# Designing a Minibinder for a Bacterial Exonuclease

Our target was a bacterial exonuclease.

Target sequence: MGRFVALDFETANLKRDSACQIALAVVEDNTVVETRERLIRPPSRQFTFTYVHGLTWRDVADADPFDAVWPEFEALLEGAEFIAAHNAGFDRSVLRACCERSGLEMPRTPFVCTVQMARQVWQLKRARLPDVCEALSIPLRNHHNAGADATACARIVIEARRTASPLEIRPLGSSRKRKRRSGAPRRRSRT

Starting minibinder: SDEDEEDFFNYFMEVLEKLLEEVKKNEDGPELLEKILEEFESFEEFSPEQRERFRERFEKFREER

Here is the predicted structure of the unmutated complex.
């Protein structure tokens, strides 16, 4: 029935276009049907975040650049209702910067944040990916690997749909800041 | 978008926490710390407010040992 994807980037340094690994977990009918992962050669050899994800310039020097990698992943977005990511504004900004550098268009598929979703559904105070996975008993054995993180993110959405059926999916940027009526639940009998 | 900018900065503050933990554990910690400081201090895209926030975190780290 429903198709969505979960996206994760790892970046070499602070620059938004420094993506060095990408993964997409594809979900159909509440089942992860595929996780695809590629290394990316970033535009700079500067790696500040190796201690976080274990990747060095040496690991990616022979990898394809973003413009050669992205079309494969863009194809997986066909029919997807949304792109889920943990701290989705981060991944959206990385994707935007990489697309802009490469002369590629951003996909129109809306982004959904699994941090926000986890707080909405389970009222979790600590909502970092390992914390959410622990609370939901989702395996996360290789945290900071893009494939492992994307798959875990997909499973968070699957569990949210099972827990809060129906689940209101709120795309990133849909909030109306400083409007007081935006907090009223109109579809429920709570008032 | 402001939401993207805030999420982006918050992600890197979380990355900073992990890097600082590695500084504590690694025998090359002082060298690692210098590289982290250089990267964060020289990053032109941080606003003045963002630069102050990470400087405050670094100062707190130094006081913690």
């Amino acid at each position: 029935m429903g198709r969505f994807v979960a996206l994760d980037f790892e970046t070499a340094n602070l620059k938004r276009d420094s993506a060095c690994q990408i993964a997409l977990a594809v979900v159909e009918d509440n089942t992860v049907v595929e996780t695809r992962e590629r290394l990316i050669r970033p535009p700079s050899r500067q790696f500040t975040f190796t201690y976080v994800h274990g990747l060095t310039w040496r690991d990616v020097a022979d990898a394809d650049p973003f413009d050669a990698v992205w079309p494969e992943f863009e194809a997986l977005l066909e029919g997807a209702e949304f792109i889920a990511a943990h701290n989705a504004g981060f991944d959206r900004s990385v994707l935007r910067a990489c697309c802009e550098r490469s002369g590629l268009e951003m996909p129109r598929t809306p982004f959904v944040c699994t941090v926000q979703m986890a707080r909405q559904v389970w009222q979790l105070k600590r909502a970092r990916l390992p914390d959410v996975c622990e609370a939901l008993s989702i395996p996360l054995r290789n945290h900071h690997n893009a494939g492992a993180d994307a798959t875990a993110c997909a499973r968070i959405v699957i569990e949210a749909r099972r827990t809060a059926s129906p689940l209101e999916i709120r795309p990133l940027g849909s909030s109306r800041k400083r409007k007081r009526r935006s907090g009223a639940p109109r579809r429920r009998s709570r008032t | 978008s402001d939401e993207d900018e805030e999420d982006f900065f918050n992600y890197f503050m979380e990355v900073l926490e992990k890097l600082l933990e590695e500084v504590k554990k690694n025998e090359d910690g002082p060298e690692l710390l210098e590289k982290i400081l250089e990267e964060f201090e020289s990053f032109e895209e941080f606003s003045p407010e963002q630069r102050e926030r990470f400087r405050e975190r670094f100062e707190k780290f130094r006081e913690e040992r």

Every structure here was predicted, and every verdict on binding was computed from those models rather than measured.

## Round 1: V15E

We began with the starting design as the template, the running best against which each variant was compared. Its Val15, in the first helix, rested against target Phe49. V15E was computed to be unfavorable and was dropped. No reliable pose emerged, plausibly because a charge suited that aromatic neighbor poorly.

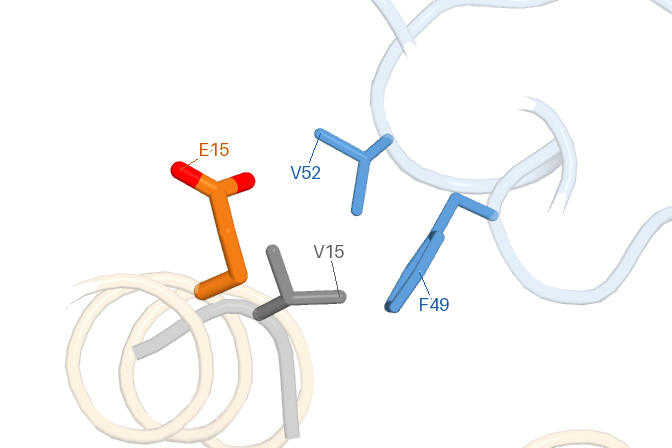
V15E near target Phe49 and Val52, with the old side chain gray, the new one orange and target residues blue. Only one of the repeated predictions is pictured each time, with dashes for its possible hydrogen bonds; the text goes by what most predictions agree on, which may be fewer bonds.

## Round 2: F43Y

Binder Phe43, in a loop, lay against target Leu14 and Lys15. With F43Y, predicted affinity hardly moved, so the template stayed. Tyrosine kept that packing and added hydrogen bonds to the target's Leu14 backbone and Arg16. Binder Phe12, however, lost touch with target Phe90, perhaps offsetting the gain.

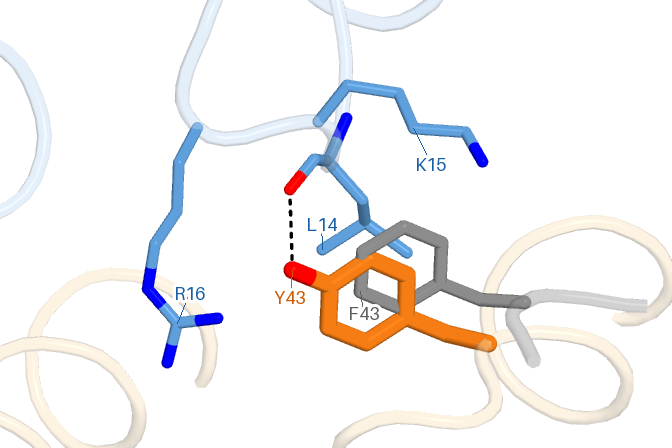
F43Y beside target Leu14, Lys15 and Arg16.

## Round 3: E14W and L32M

These substitutions replaced first-helix Glu14, which touched target Arg128, and second-helix Leu32, which touched target Tyr51. Predicted affinity decreased, and the pair was discarded. The model could not place the binder with confidence. Losing an acid near arginine may have hurt, but neither change was tested alone.

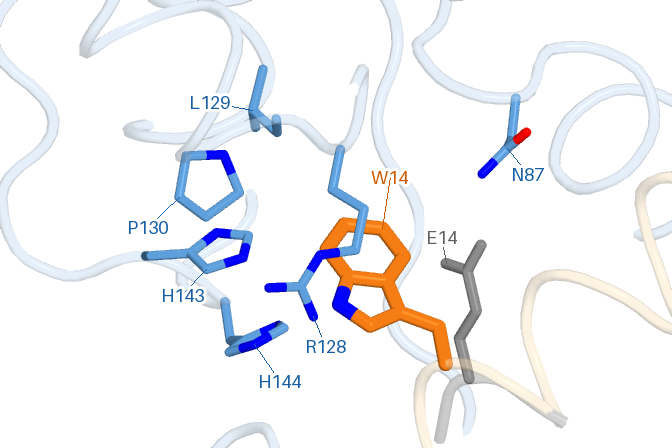
E14W near target Asn87, Arg128 and His144.

## Round 4: E39Q

From the second helix, binder Glu39 hydrogen-bonded to target Gln46 and the Leu14 backbone while touching Leu14 and Thr48. E39Q was computed to be unfavorable, leaving the template in place. The pose became uncertain. Since glutamine is nearly the same shape, the carboxylate itself probably mattered.

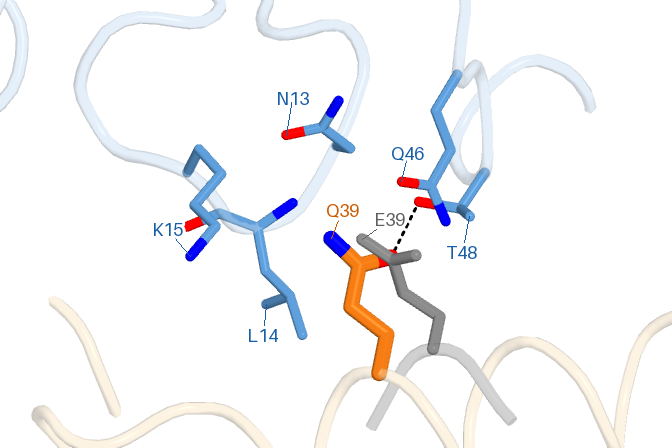
E39Q among target Leu14, Gln46 and Thr48.

## Round 5: V15A and F43W

Next, binder Val15, next to target Phe49, shrank, while Phe43, next to target Leu14 and Lys15, grew. Together they lowered predicted affinity and were set aside. With no trustworthy pose, we could only suspect lost packing from alanine, crowding from tryptophan, or both.

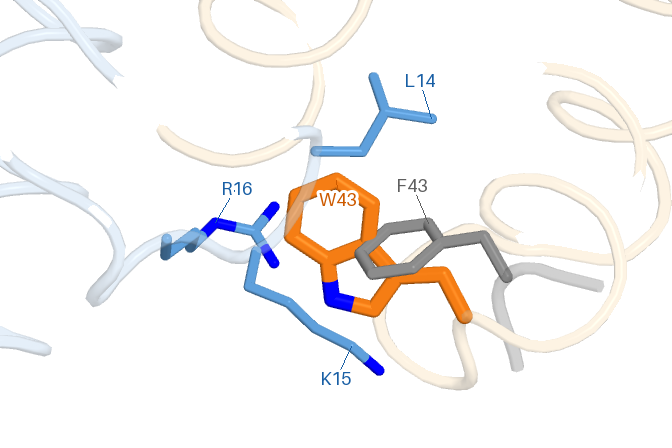
F43W beside target Leu14, Lys15 and Arg16.

## Round 6: F46A

The binder's loop residue Phe46 leaned on target Leu14. F46A was computed to be roughly neutral and was not adopted. Alanine made no lasting contact, and binder Phe12 and Phe43 slipped off target Phe90 and Lys15, respectively. The ring seemed dispensable, perhaps because other binder residues still covered Leu14.

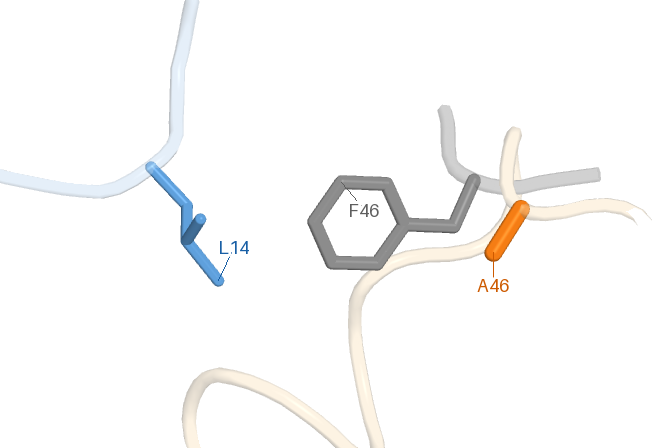
F46A near target Leu14.

## Round 7: Y11K

Tyr11, in the binder's first helix, sat against target Phe90. Predicted affinity was about the same after Y11K, and we kept the template. Lysine also reached Phe90, suggesting that its hydrocarbon stem could stand in for the ring.

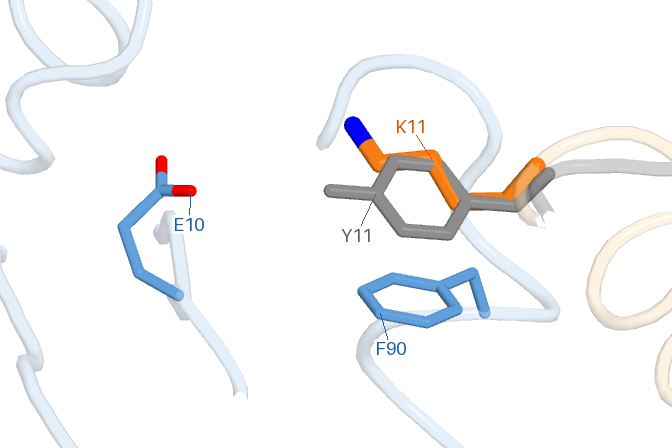
Y11K with target Glu10 and Phe90.

## Round 8: E14K and E45Y

Binder Glu14 touched target Arg128, and Glu45, in a loop, formed a salt bridge with target Arg16. Replacing both was computed to be strongly unfavorable, and the variant was dropped. It had no dependable pose. Removing acids beside arginines, and adding a positive charge, probably spoiled the electrostatic match, though each substitution's share was unknown.

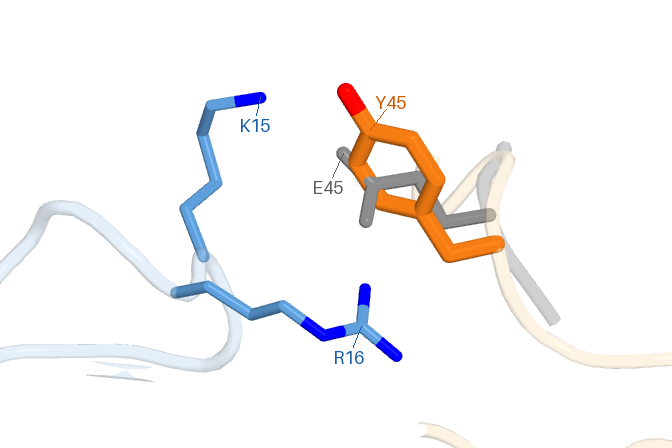
E45Y near target Lys15 and Arg16, with the variant overlaid on the earlier design's pose.

## Round 9: D4E and E22D

In the first helix, binder Asp4 formed salt bridges with target Arg92 and Arg96, while Glu22 touched target Tyr51. Swapping these acids left predicted affinity essentially level, and the template stood.

Glu4 kept the bridges and packed against target Arg92 and Ser93, and Asp22 hydrogen-bonded to Tyr51. Meanwhile, binder Leu19 traded target Phe49 and Val52 for Tyr51, and binder Glu39 lost its backbone hydrogen bond. Gains and losses may have cancelled.

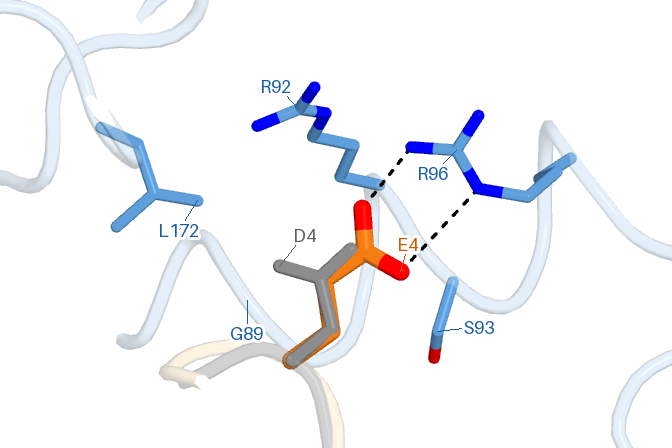
D4E facing target Arg92, Ser93 and Arg96.

## Round 10: L32H and F40N

The binder's second helix set Leu32 against target Tyr51 and Phe40 against target Leu14. Predicted affinity fell with these substitutions, so neither was retained. No convincing pose was found. More polar side chains could have weakened those contacts or the binder's own core.

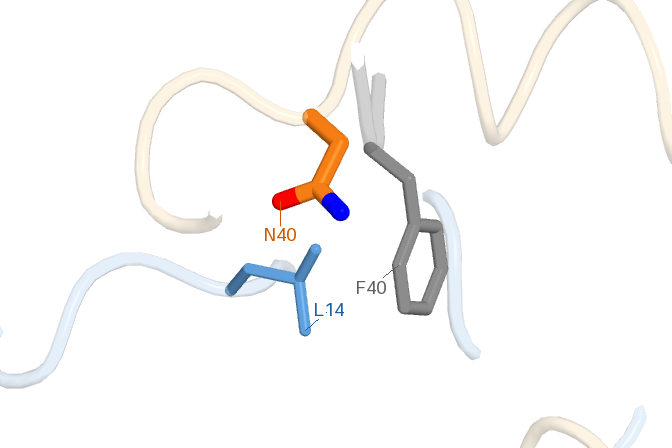
F40N next to target Leu14.

## Round 11: K18D

Lys18, on the binder's first helix, rested on target Val52. K18D was computed to be favorable, and this variant became the template.

Aspartate formed a salt bridge with target Arg128 and a hydrogen bond with His144. Reversing the charge likely turned a repulsive neighbor into a partner. Elsewhere, binder Asp7 gained a hydrogen bond to the target's Ala88 backbone and binder Phe40 reached target Phe49, although binder Glu39 let go of the Leu14 backbone.

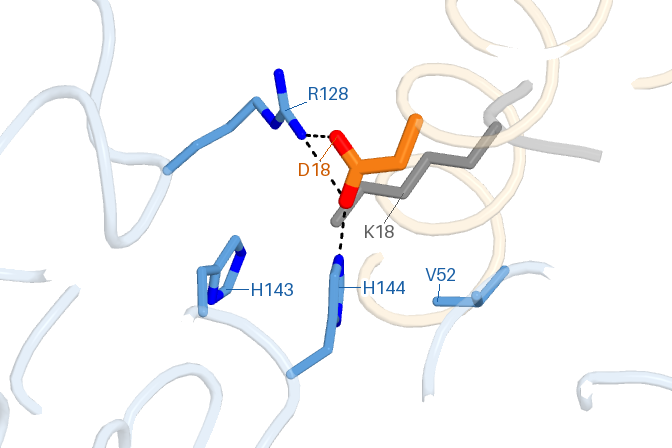
K18D among target Val52, Arg128, His143 and His144.

## Round 12: D7T and E22W

In the template's first helix, Asp7 touched target Asn87 and Gly89 and hydrogen-bonded to the Ala88 and Gly89 backbone; Glu22 touched target Tyr51. Predicted affinity decreased sharply, and both substitutions were discarded.

Thr7 merely touched Gly89, while Trp22 stayed against Tyr51. Binder Asp4 and Phe40 also lost contact with target Gly89 and Phe49, respectively. The missing backbone hydrogen bonds were a likely cause, but tryptophan could have contributed.

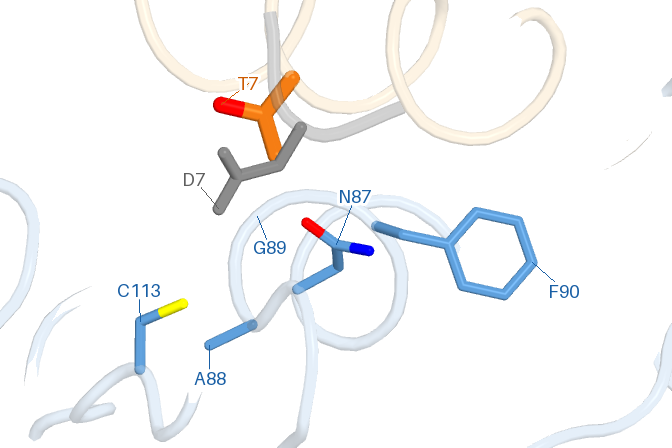
D7T beside target Asn87, Ala88 and Gly89.

## Round 13: E14D and N26R

Binder Glu14 now hydrogen-bonded to target Asn87 and touched Arg128, while Asn26, in a loop, only grazed target Tyr51. With both substituted, predicted affinity increased, giving us a new template.

Asp14 engaged Arg128 through packing, a salt bridge and a backbone hydrogen bond. Arg26 lay against Tyr51 and hydrogen-bonded to it. The shorter acid and longer loop residue each appeared better placed, but the credit belonged to the pair.

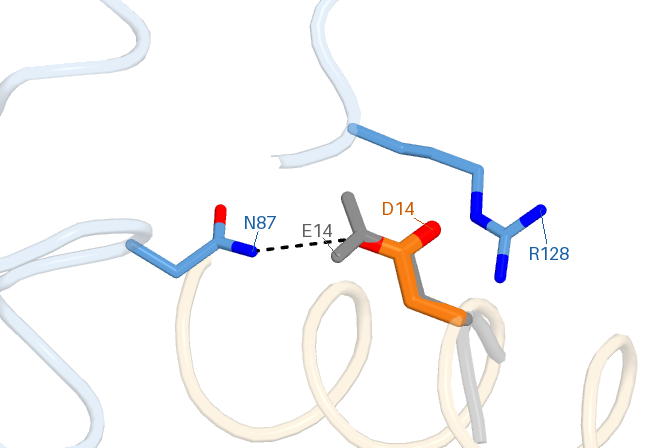
E14D with target Asn87 and Arg128.

## Round 14: E39L

The template's Glu39 hydrogen-bonded to target Gln46 and Thr48 and packed against the latter. E39L was computed to be unfavorable and went no further.

Leucine touched target Leu14, Thr48 and Phe49 but offered no side-chain hydrogen bonds. Binder Asp14 also lost its polar links to target Arg128, and binder Phe40 left Leu14. As with glutamine, the result suggested a preference for the carboxylate.

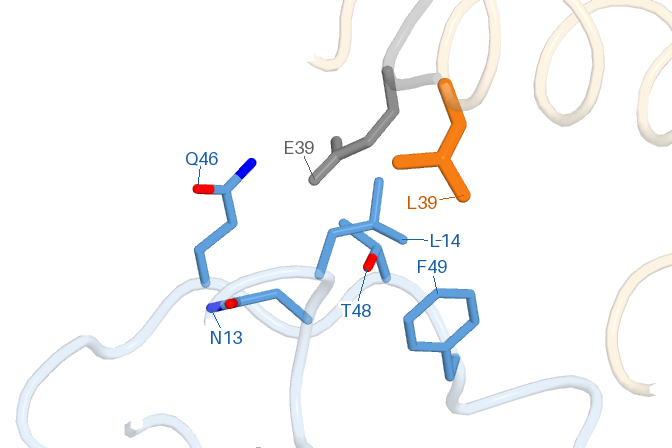
E39L among target Leu14, Gln46, Thr48 and Phe49.

## Round 15: L19M and E22L

Along the first helix, binder Leu19 contacted target Phe49 and Val52, and Glu22 just brushed target Tyr51. This pair reduced predicted affinity, so the template held.

Met19 retained only Val52. Leu22 packed against Tyr51 and binder Glu39 regained target Leu14, but binder Arg26 lost its hydrogen bond to Tyr51. The losses apparently outweighed the added packing.

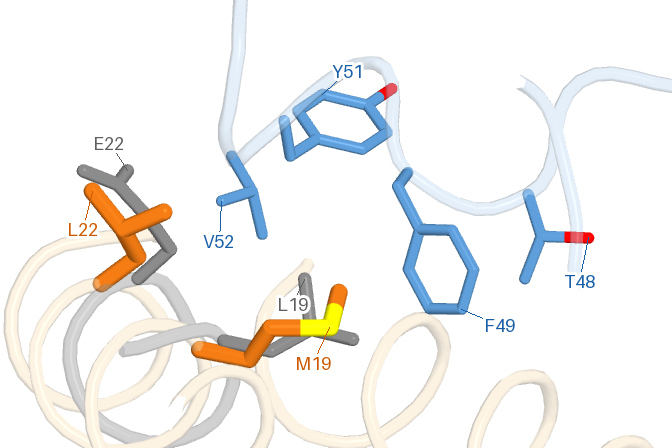
L19M and E22L near target Phe49, Tyr51 and Val52.

## Round 16: Y11K and D28N

We returned to binder Tyr11, against target Phe90, and also changed Asp28, a loop residue with no persistent target contact. The combination was computed to be unfavorable and was not kept.

Lys11 still touched Phe90 and Asn28 stayed clear of the target, but binder Arg26 lost its hydrogen bond to target Tyr51. Y11K alone had been neutral on an earlier template, so D28N may have unsettled the loop; the contacts left this open.

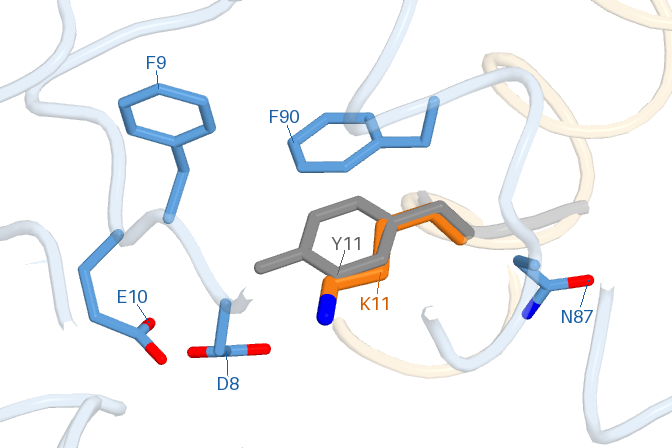
Y11K near target Glu10, Asn87 and Phe90.

## Round 17: V15L

Binder Val15 still rested on target Phe49. V15L made little difference to predicted affinity, and the template remained. Leucine reached both Phe49 and Val52, but the binder's Asp14 salt bridge and Arg26 hydrogen bond disappeared, possibly cancelling that benefit.

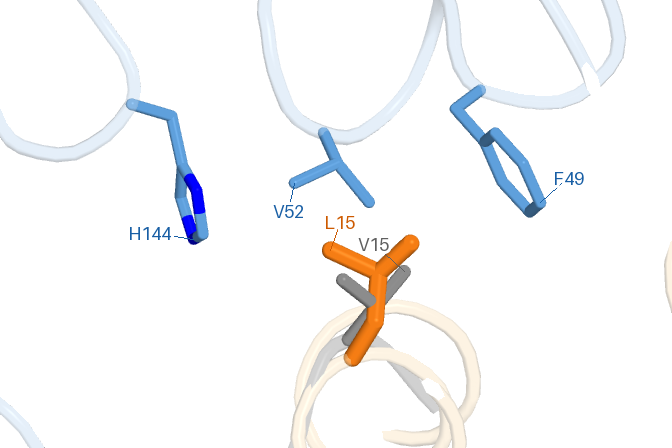
V15L with target Phe49, Val52 and His144.

## What the Target Wanted

The best design came from round 13. It carried E14D, K18D and N26R, and its predicted affinity was far above that of the start, with a confidently modelled interface.

Final minibinder: SDEDEEDFFNYFMDVLEDLLEEVKKREDGPELLEKILEEFESFEEFSPEQRERFRERFEKFREER

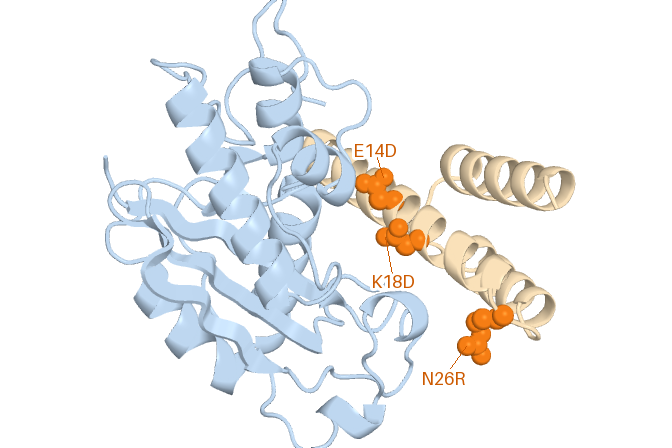
The final complex, with the target pale blue, the binder pale orange and side chains changed from the start as orange spheres.

The predictions favored acids facing the target's arginines. Binder Asp14 and Asp18 met Arg128, with position 18 giving the clearest evidence. Binder Glu3 paired with Arg170, Asp4 with Arg92 and Arg96, and Glu5 and Glu45 with Arg16.

They also favored a hydrophobic center, with binder Phe8, Phe12, Val15, Leu19, Phe40 and Phe43 covering target Leu14, Phe49, Val52 and Phe90. Around it, binder Asp7 hydrogen-bonded to the target backbone, Glu39 to Gln46 and Thr48, and Arg26 to Tyr51, which binder Leu32 also touched. Individually, Y11K, V15L, F43Y and F46A were tolerated.

The models argued against lysine at binder position 18, glutamate at 15, and glutamine or leucine at 39. Paired substitutions further cautioned against removing the acids at 7, 14 and 45 or making 32 and 40 polar. Extra packing brought no predicted gain when it came at the cost of hydrogen bonds or salt bridges.